User: The target is a demethylase from Bacteroidales, possibly a single domain of it.

Target sequence: MAKQISRGKFLLIECTAGELMNAVGSDICICDWCGNPFLPSDKGVYIAVLNHWYCWNCFLEWYAGAEWYPEDVDYERKNFEFYAPRFGIKCQ

Starting antibody Fv: VH: QVQLVESGGGVVQPGRSLRLSCAASGFTLNNYDMHWVRQAPGKGLEWVAVIRVKRGNTYYTDSVKGRFTISRDNSKNTLYLQMNTLRAEDTAVYYCARERYHGKHISFYGLDVWGKGTTVTVSS VL: DIQMTQSPSSLSASVGDRVTITCRASQSFSLDVNWYQQKPGKAPKLLIYAADTLASGVPSRFSGSGSGTDFTLTISSLQPEDFATYYCQQEFNFFYTFGGGTKVEIK

Advisor: All structures here are computer models, and every effect on binding is a prediction drawn from them, not a measurement.

User: Numbering each chain sequentially, what does VL Ser28Thr/Phe29Ile/Asp32Phe do?

Advisor: The predicted effect is negative, so the starting design remains the incumbent. In its CDR-L1, Ser28 hydrogen-bonds to the target's Arg86 and Asp32 to the target's Asn51, while Phe29 grazes the target's Phe82 and Tyr83. The variant cannot be placed reliably, leaving its contacts unknown. A phenylalanine side chain cannot replace the bond to Asn51, but any of the substitutions could be responsible.

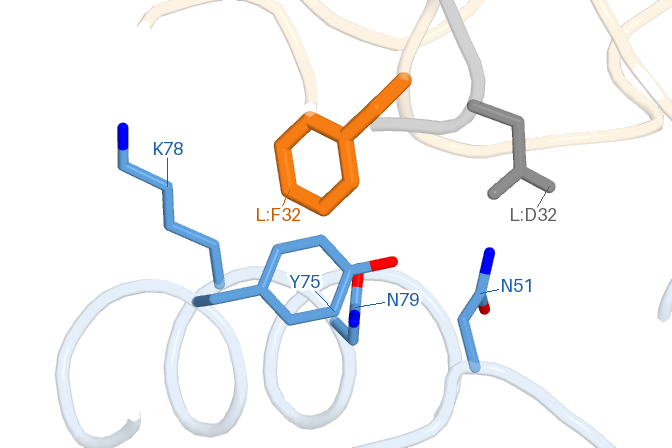
VL Asp32Phe overlaid on the incumbent's pose near target Asn51 and Tyr75, with the old side chain gray, the new one orange and target residues blue. Here and below, any dashes link polar atoms that lie close in one sampled model; the text counts only contacts that most of the models share.

User: What about VH Tyr59Trp with VL Leu31Met/Glu91Pro?

Advisor: This variant is predicted to be neutral and is not kept. VH Trp59 rests against the target's Gly35, which the tyrosine only brushed, and VL Met31 retains the leucine's contact with the target's Lys78. VL Pro91 removes a negative charge near the target's Asp32 but makes no lasting contact. Relieving that repulsion brings no net benefit in this combination.

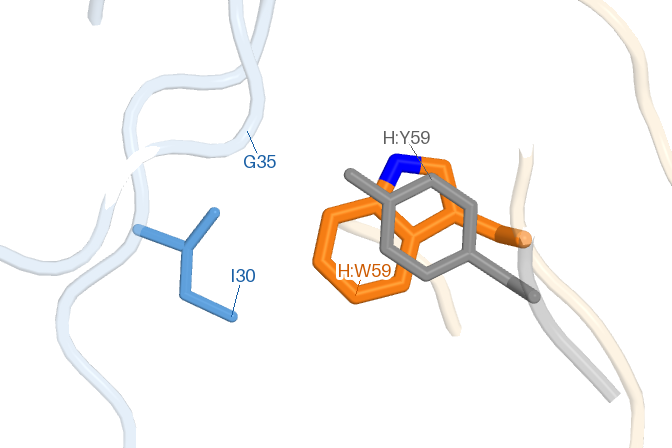
VH Tyr59Trp beside target Ile30 and Gly35.

User: And VH Ile106Leu/Tyr109Asp with VL Ala50Asp?

Advisor: Its predicted effect is negative, and the incumbent stays. VH Ile106 originally lies against the target's Trp33, while VH Tyr109 and VL Ala50 both meet the target's Tyr75. The variant has no dependable binding position. Putting carboxylates around that aromatic ring, near the target's acidic Asp72, may be unfavorable, though no substitution is isolated.

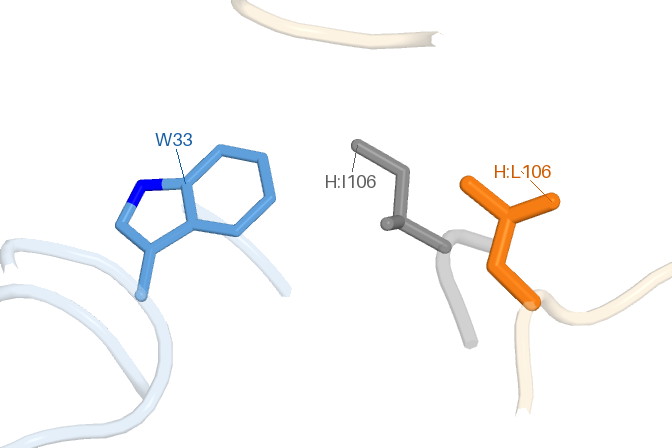
VH Ile106Leu with target Trp33.

User: How does VH Tyr59Glu/Phe108Tyr/Tyr109Gly compare?

Advisor: The prediction is essentially unchanged, so nothing carries forward. VH Glu59 and Gly109 make no stable contact, but Tyr108 takes over from Tyr109 against the target's Tyr75. VH Lys54 and Ile106 gain contacts with the target's Trp33 and Leu50, respectively, while the hydrogen bonds from VH Arg52 and VL Ser28 disappear. One CDR-H3 ring may be compensating for its neighbor.

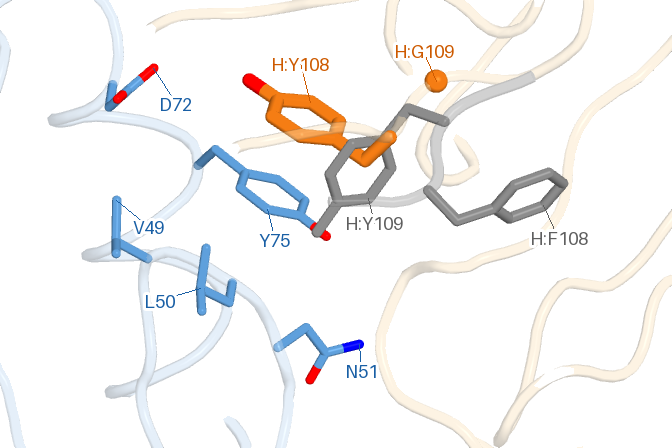
VH Phe108Tyr/Tyr109Gly near target Leu50, Asp72 and Tyr75.

User: What happens with VH Arg52Trp/Lys104Arg and VL Phe29Ile?

Advisor: The predicted effect is strongly negative, and the variant is dropped. In the incumbent, VH Arg52 hydrogen-bonds to the backbone of the target's Asp32, VH Lys104 leans on the target's Tyr69, and VL Phe29 makes only light contact. No trustworthy arrangement emerges to explain the loss. VL Phe29Ile has now appeared in two unfavorable variants, although never alone.

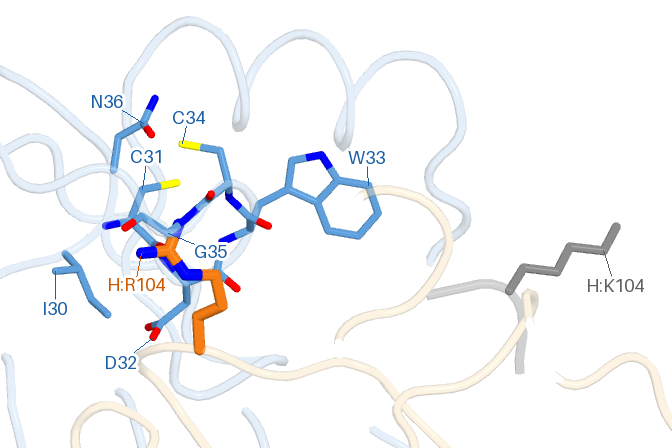
VH Lys104Arg overlaid on the incumbent's pose, with the target loop from Ile30 to Asn36 drawn.

User: What of VH Phe108Pro with VL Ser28Tyr/Phe94Asp?

Advisor: Here the predicted effect is negative, leaving the incumbent in place. The variant's position on the target is uncertain. VL Phe94 originally covers the target's Ile30 and Asp32, where an aspartate would offer little hydrophobic surface and a repelling charge. Proline could also distort CDR-H3, and VL Tyr28 is much bulkier than the serine that bonds to the target's Arg86. These possibilities cannot be separated.

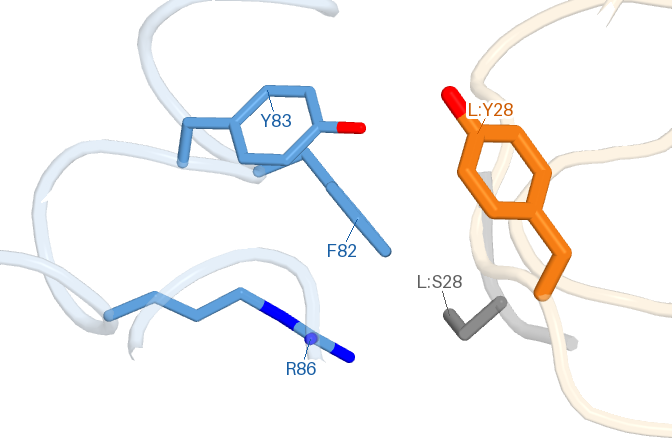
VL Ser28Tyr overlaid on the incumbent's pose near target Phe82, Tyr83 and Arg86.

User: What does VH Tyr109Phe do alone?

Advisor: It has no appreciable predicted effect and is not adopted. The ring still meets the target's Tyr75, so the hydroxyl seems dispensable in this pose. Elsewhere, VH Asn57 loses its hydrogen bond to the backbone of the target's Cys34, and VL Ser28 its bond to the target's Arg86, without an evident penalty.

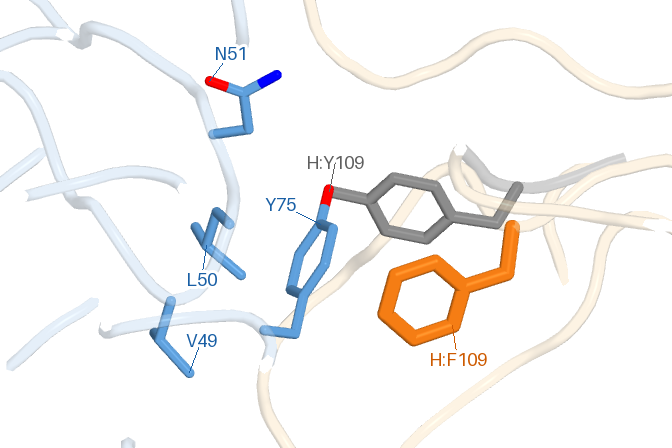
VH Tyr109Phe with target Leu50, Asn51 and Tyr75.

User: And VL Ser30Ala/Phe92Met/Phe94Leu?

Advisor: The predicted effect is neutral, so the incumbent holds. VL Ala30 gives up the serine's hydrogen bond to the target's Asn79 but touches the target's Tyr83 as well as Phe82. VL Met92 leaves the target's Val24, and VL Leu94 retains contact with the target's Asp32 but not Ile30. VL Gln27 gains a hydrogen bond to the target's Ser26. Gains and losses may roughly cancel.

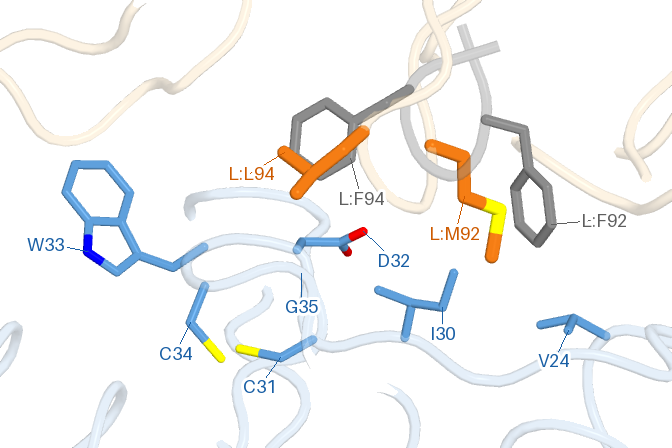
VL Phe92Met/Phe94Leu near target Val24, Ile30 and Asp32.

User: What about VL Phe94Leu by itself?

Advisor: Predicted binding stays about level, and the substitution is not kept. This time the leucine holds on to the target's Ile30 and loses the target's Asp32. A smaller hydrophobic side chain apparently suffices at this CDR-L3 position, at least in the starting pose.

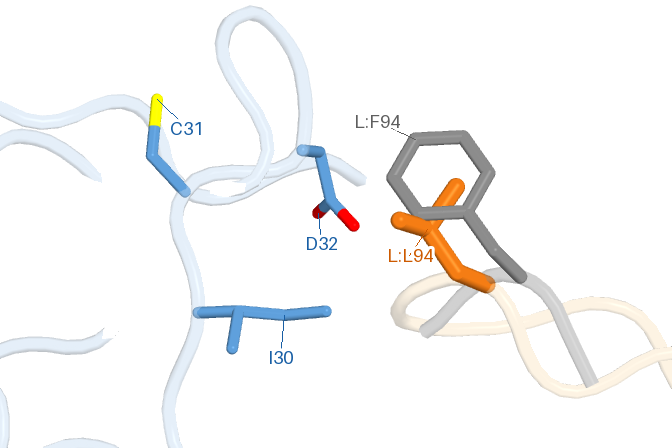
VL Phe94Leu beside target Ile30, Cys31 and Asp32.

User: How does VL Ser30Phe fare?

Advisor: It comes out neutral in the prediction, and the incumbent is unchanged. The serine bonds to the target's Asn79 and touches Phe82. The phenylalanine instead reaches a hydrophobic patch of target Leu20, Val24, Tyr46 and Tyr83, and its backbone hydrogen-bonds to that Tyr83. However, VL Ser28 loses the target's Arg86 and VL Leu31 loses the target's Lys78, which may offset the added packing.

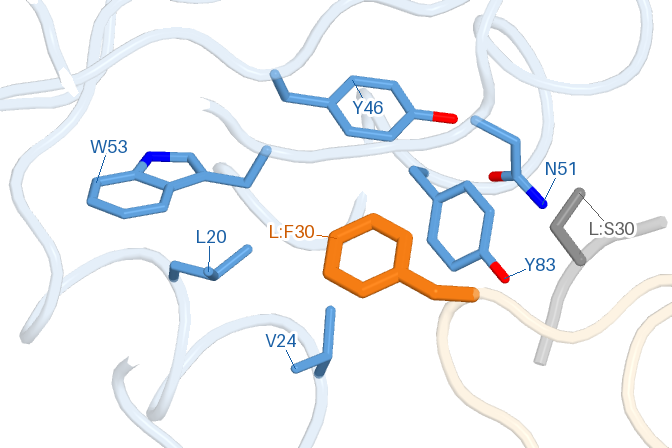
VL Ser30Phe among target Leu20, Val24, Tyr46 and Tyr83, with the earlier binder overlaid on the variant's pose.

User: What follows from VH Asn57Trp with VL Ser28Tyr/Asp52Glu?

Advisor: A negative effect is predicted, so the variant is set aside. Each replaced residue has a polar partner on the target: VH Asn57 the Cys34 backbone, VL Ser28 Arg86, and VL Asp52 a salt bridge with Lys78. The new contacts cannot be modelled reliably. Neutral variants have already lost the bonds to Cys34 and Arg86, so added bulk or a displaced salt bridge may matter more.

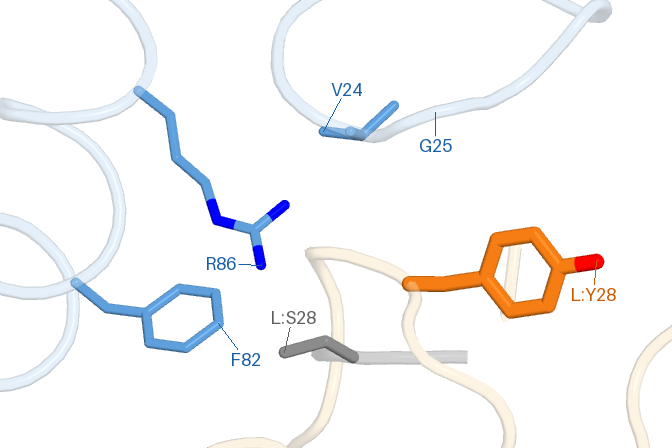
VL Ser28Tyr overlaid on the incumbent's pose near target Val24, Phe82 and Arg86.

User: What about VH Arg52Phe/Lys104Arg with VL Thr53Arg?

Advisor: The predicted effect is strongly positive, and this variant becomes the incumbent. The pose shifts. In CDR-H2, Phe52 trades the arginine's backbone hydrogen bond for packing across the target's Ile30, Asp32, Cys34 and Gly35. VH Arg104 forms a salt bridge with the target's Glu67, where the lysine leaned on Tyr69. VL Arg53 pairs with the target's Asp72, whereas the threonine had no regular partner. VH Lys54 also gains the target's Trp33 and Cys34 and a salt bridge with its Glu61.

A ring over the loop and positive charges facing acidic residues both make chemical sense, but the credit belongs to the combination.

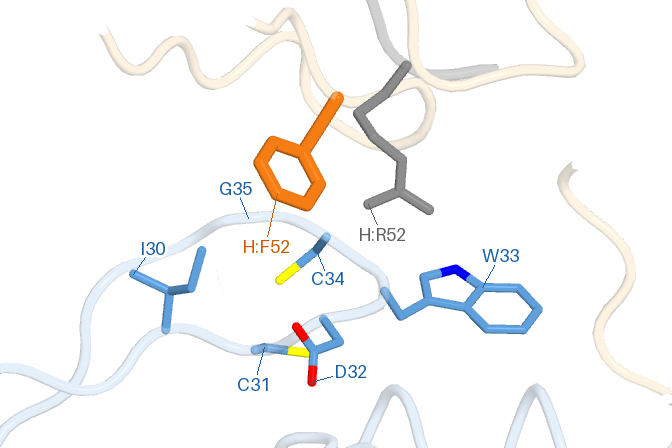
VH Arg52Phe with the target loop from Ile30 to Gly35.

User: On that incumbent, what does VH Tyr59Ala do?

Advisor: Its predicted effect is strongly negative, so the tyrosine stays. In the shifted pose, Tyr59 lies against the target's Ile30 and Gly35 and hydrogen-bonds to the Gly35 backbone. Alanine makes none of these contacts, and VH Phe52 and Arg55 lose some of their hold on the same loop. Variants with tryptophan or glutamate here were neutral when Tyr59 only skimmed the target, so its importance seems to depend on the pose.

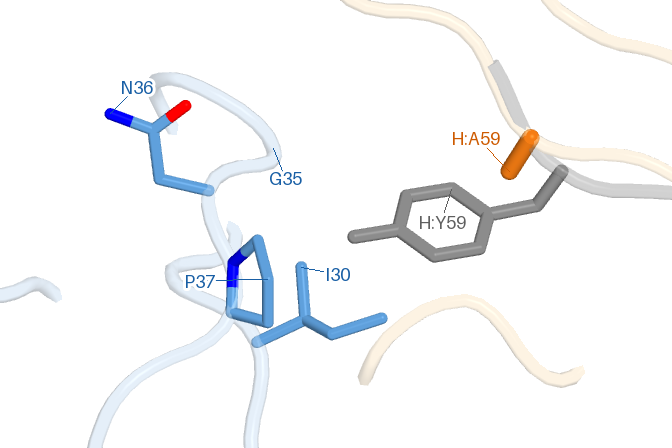
VH Tyr59Ala beside target Ile30, Gly35 and Asn36.

User: And VH Ile106Leu with VL Phe29Ile/Phe94Met?

Advisor: The prediction shows a large negative effect, and the incumbent is retained. VH Leu106 contacts the target's Asp72 and Tyr75 in place of Val49. VL Met94 preserves the contacts with the target's Ile28 and Ile30, but VL Ile29 loses the target's Val24, and nearby VL Asp32 lets go of the target's Asn51 and Tyr75. That makes CDR-L1 the suspect, without isolating it.

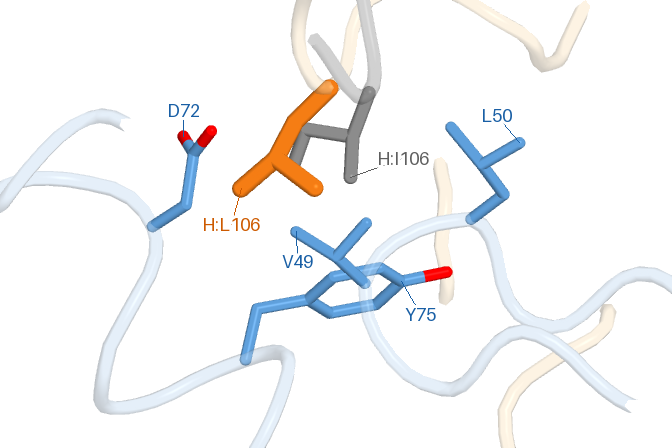
VH Ile106Leu near target Val49, Asp72 and Tyr75.

User: What is the effect of VL Phe92Leu?

Advisor: It is negative in the prediction, so the phenylalanine is kept. The ring sits against the target's Val24, Asn51 and Tyr83, whereas leucine merely grazes the target's Ser26. Neighboring VL Asn93 also loses a hydrogen bond to the target's Asp32. The shifted pose appears to need the ring's broad surface, although methionine was tolerated within a combination in the starting pose.

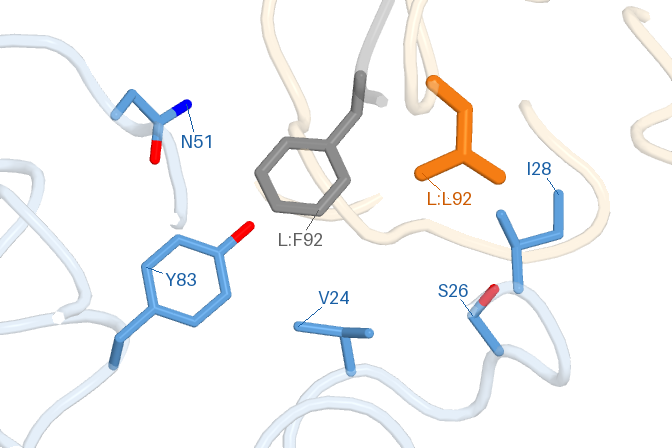
VL Phe92Leu among target Val24, Ser26, Asn51 and Tyr83.

User: How about VH Phe52Leu with VL Gln27Phe/Leu31Ile?

Advisor: A strongly negative effect is predicted, and none of these carries forward. VL Phe27 gains packing with the target's Val24 and Ser26, and VL Ile31 adds the target's Tyr75 to Lys78. But VH Leu52 loses the ring's contacts, while VH Lys54, Arg55 and Asn57 lose packing with the target's Cys34 or Gly35. This suggests that Phe52 steadies CDR-H2, though the VL substitutions could also contribute.

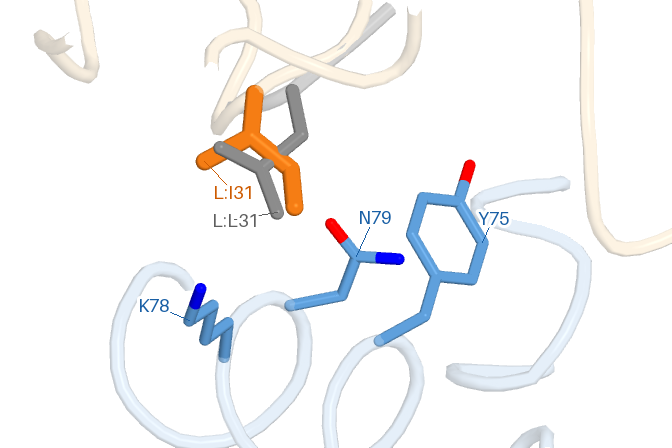
VL Leu31Ile beside target Tyr75, Lys78 and Asn79.

User: What does VH Ile106Leu do alone?

Advisor: The predicted effect is positive, making this the new incumbent. The leucine meets the target's helical Gly65, where the isoleucine touched Val49. Nearby, VH Arg104 gains a salt bridge with the target's Glu71, and VH His105 reaches the target's Leu50 and bonds through its backbone to the target's Trp62. VH Phe52 and Tyr59 give up some packing.

Moving the side chain's branch away from the backbone may let CDR-H3 settle differently. The earlier losses with this substitution probably reflect its companions or, in the first case, the different pose.

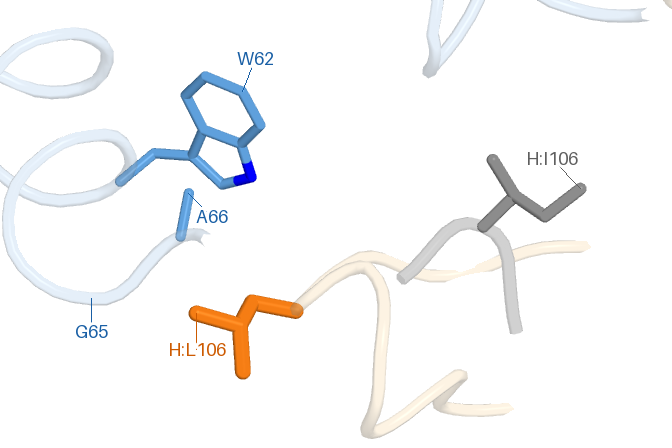
VH Ile106Leu near target Trp62, Gly65 and Ala66, with the earlier binder overlaid on the variant's pose.

User: And VL Phe29Ile alone?

Advisor: The predicted effect is strongly negative, so the incumbent stands. Phe29 rests against the target's Val24, and its backbone hydrogen-bonds to the target's Asn51 and Tyr83. Isoleucine loses all of this and only brushes the target's Phe82. Even VH Phe52, Arg55 and Tyr109 lose contacts. The ring probably positions CDR-L1 for those backbone bonds, which fits the poor showing of every variant containing this substitution.

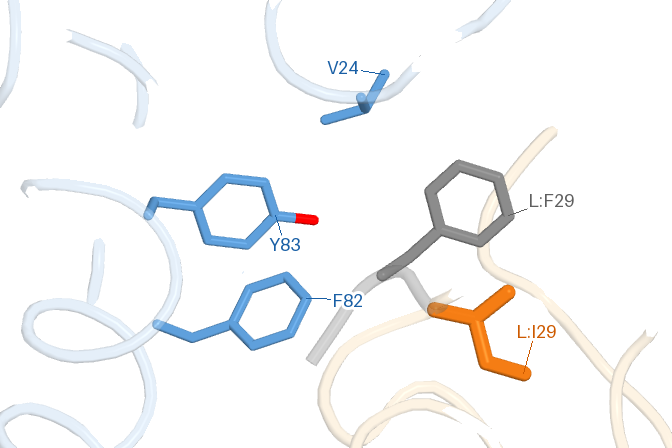
VL Phe29Ile near target Val24, Phe82 and Tyr83.

User: Which design is best overall, and what does this target want?

Advisor: The best carries VH Arg52Phe/Lys104Arg/Ile106Leu and VL Thr53Arg. It is predicted to bind far better than the start, with moderate confidence in the modelled interface.

Final design: VH: QVQLVESGGGVVQPGRSLRLSCAASGFTLNNYDMHWVRQAPGKGLEWVAVIFVKRGNTYYTDSVKGRFTISRDNSKNTLYLQMNTLRAEDTAVYYCARERYHGRHLSFYGLDVWGKGTTVTVSS VL: DIQMTQSPSSLSASVGDRVTITCRASQSFSLDVNWYQQKPGKAPKLLIYAADRLASGVPSRFSGSGSGTDFTLTISSLQPEDFATYYCQQEFNFFYTFGGGTKVEIK

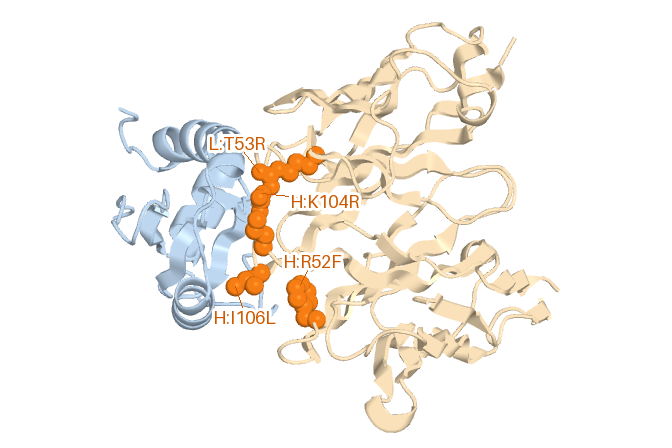
The whole final complex, with the target pale blue, the binder pale orange and side chains that differ from the start as orange spheres.

The predictions favor aromatic rings at VH Phe52 and Tyr59 over the target's loop from Ile30 to Gly35, with Tyr59 also bonding to its backbone. They likewise favor VL Phe29 and Phe92 at the patch around the target's Val24 and Tyr83. The evidence is firmest for VH Tyr59, VL Phe29 and VL Phe92, each substituted alone.

Positive charges suit the acidic helices, with VH Lys54, VH Arg104 and VL Arg53 facing the target's Glu61, Glu71 and Asp72, respectively, though none is tested separately. Leucine is preferred to isoleucine at VH 106, beside the target's Gly65. VL 94 appears to need only a hydrophobic side chain against the target's Ile30, judging from the starting pose.

The predictions disfavor replacing the key rings with smaller aliphatic side chains. More tentatively, since these appear only in combinations, they disfavor aspartates near the target's Tyr75 or Asp32 and bulky rings at VL 28 or VH 57.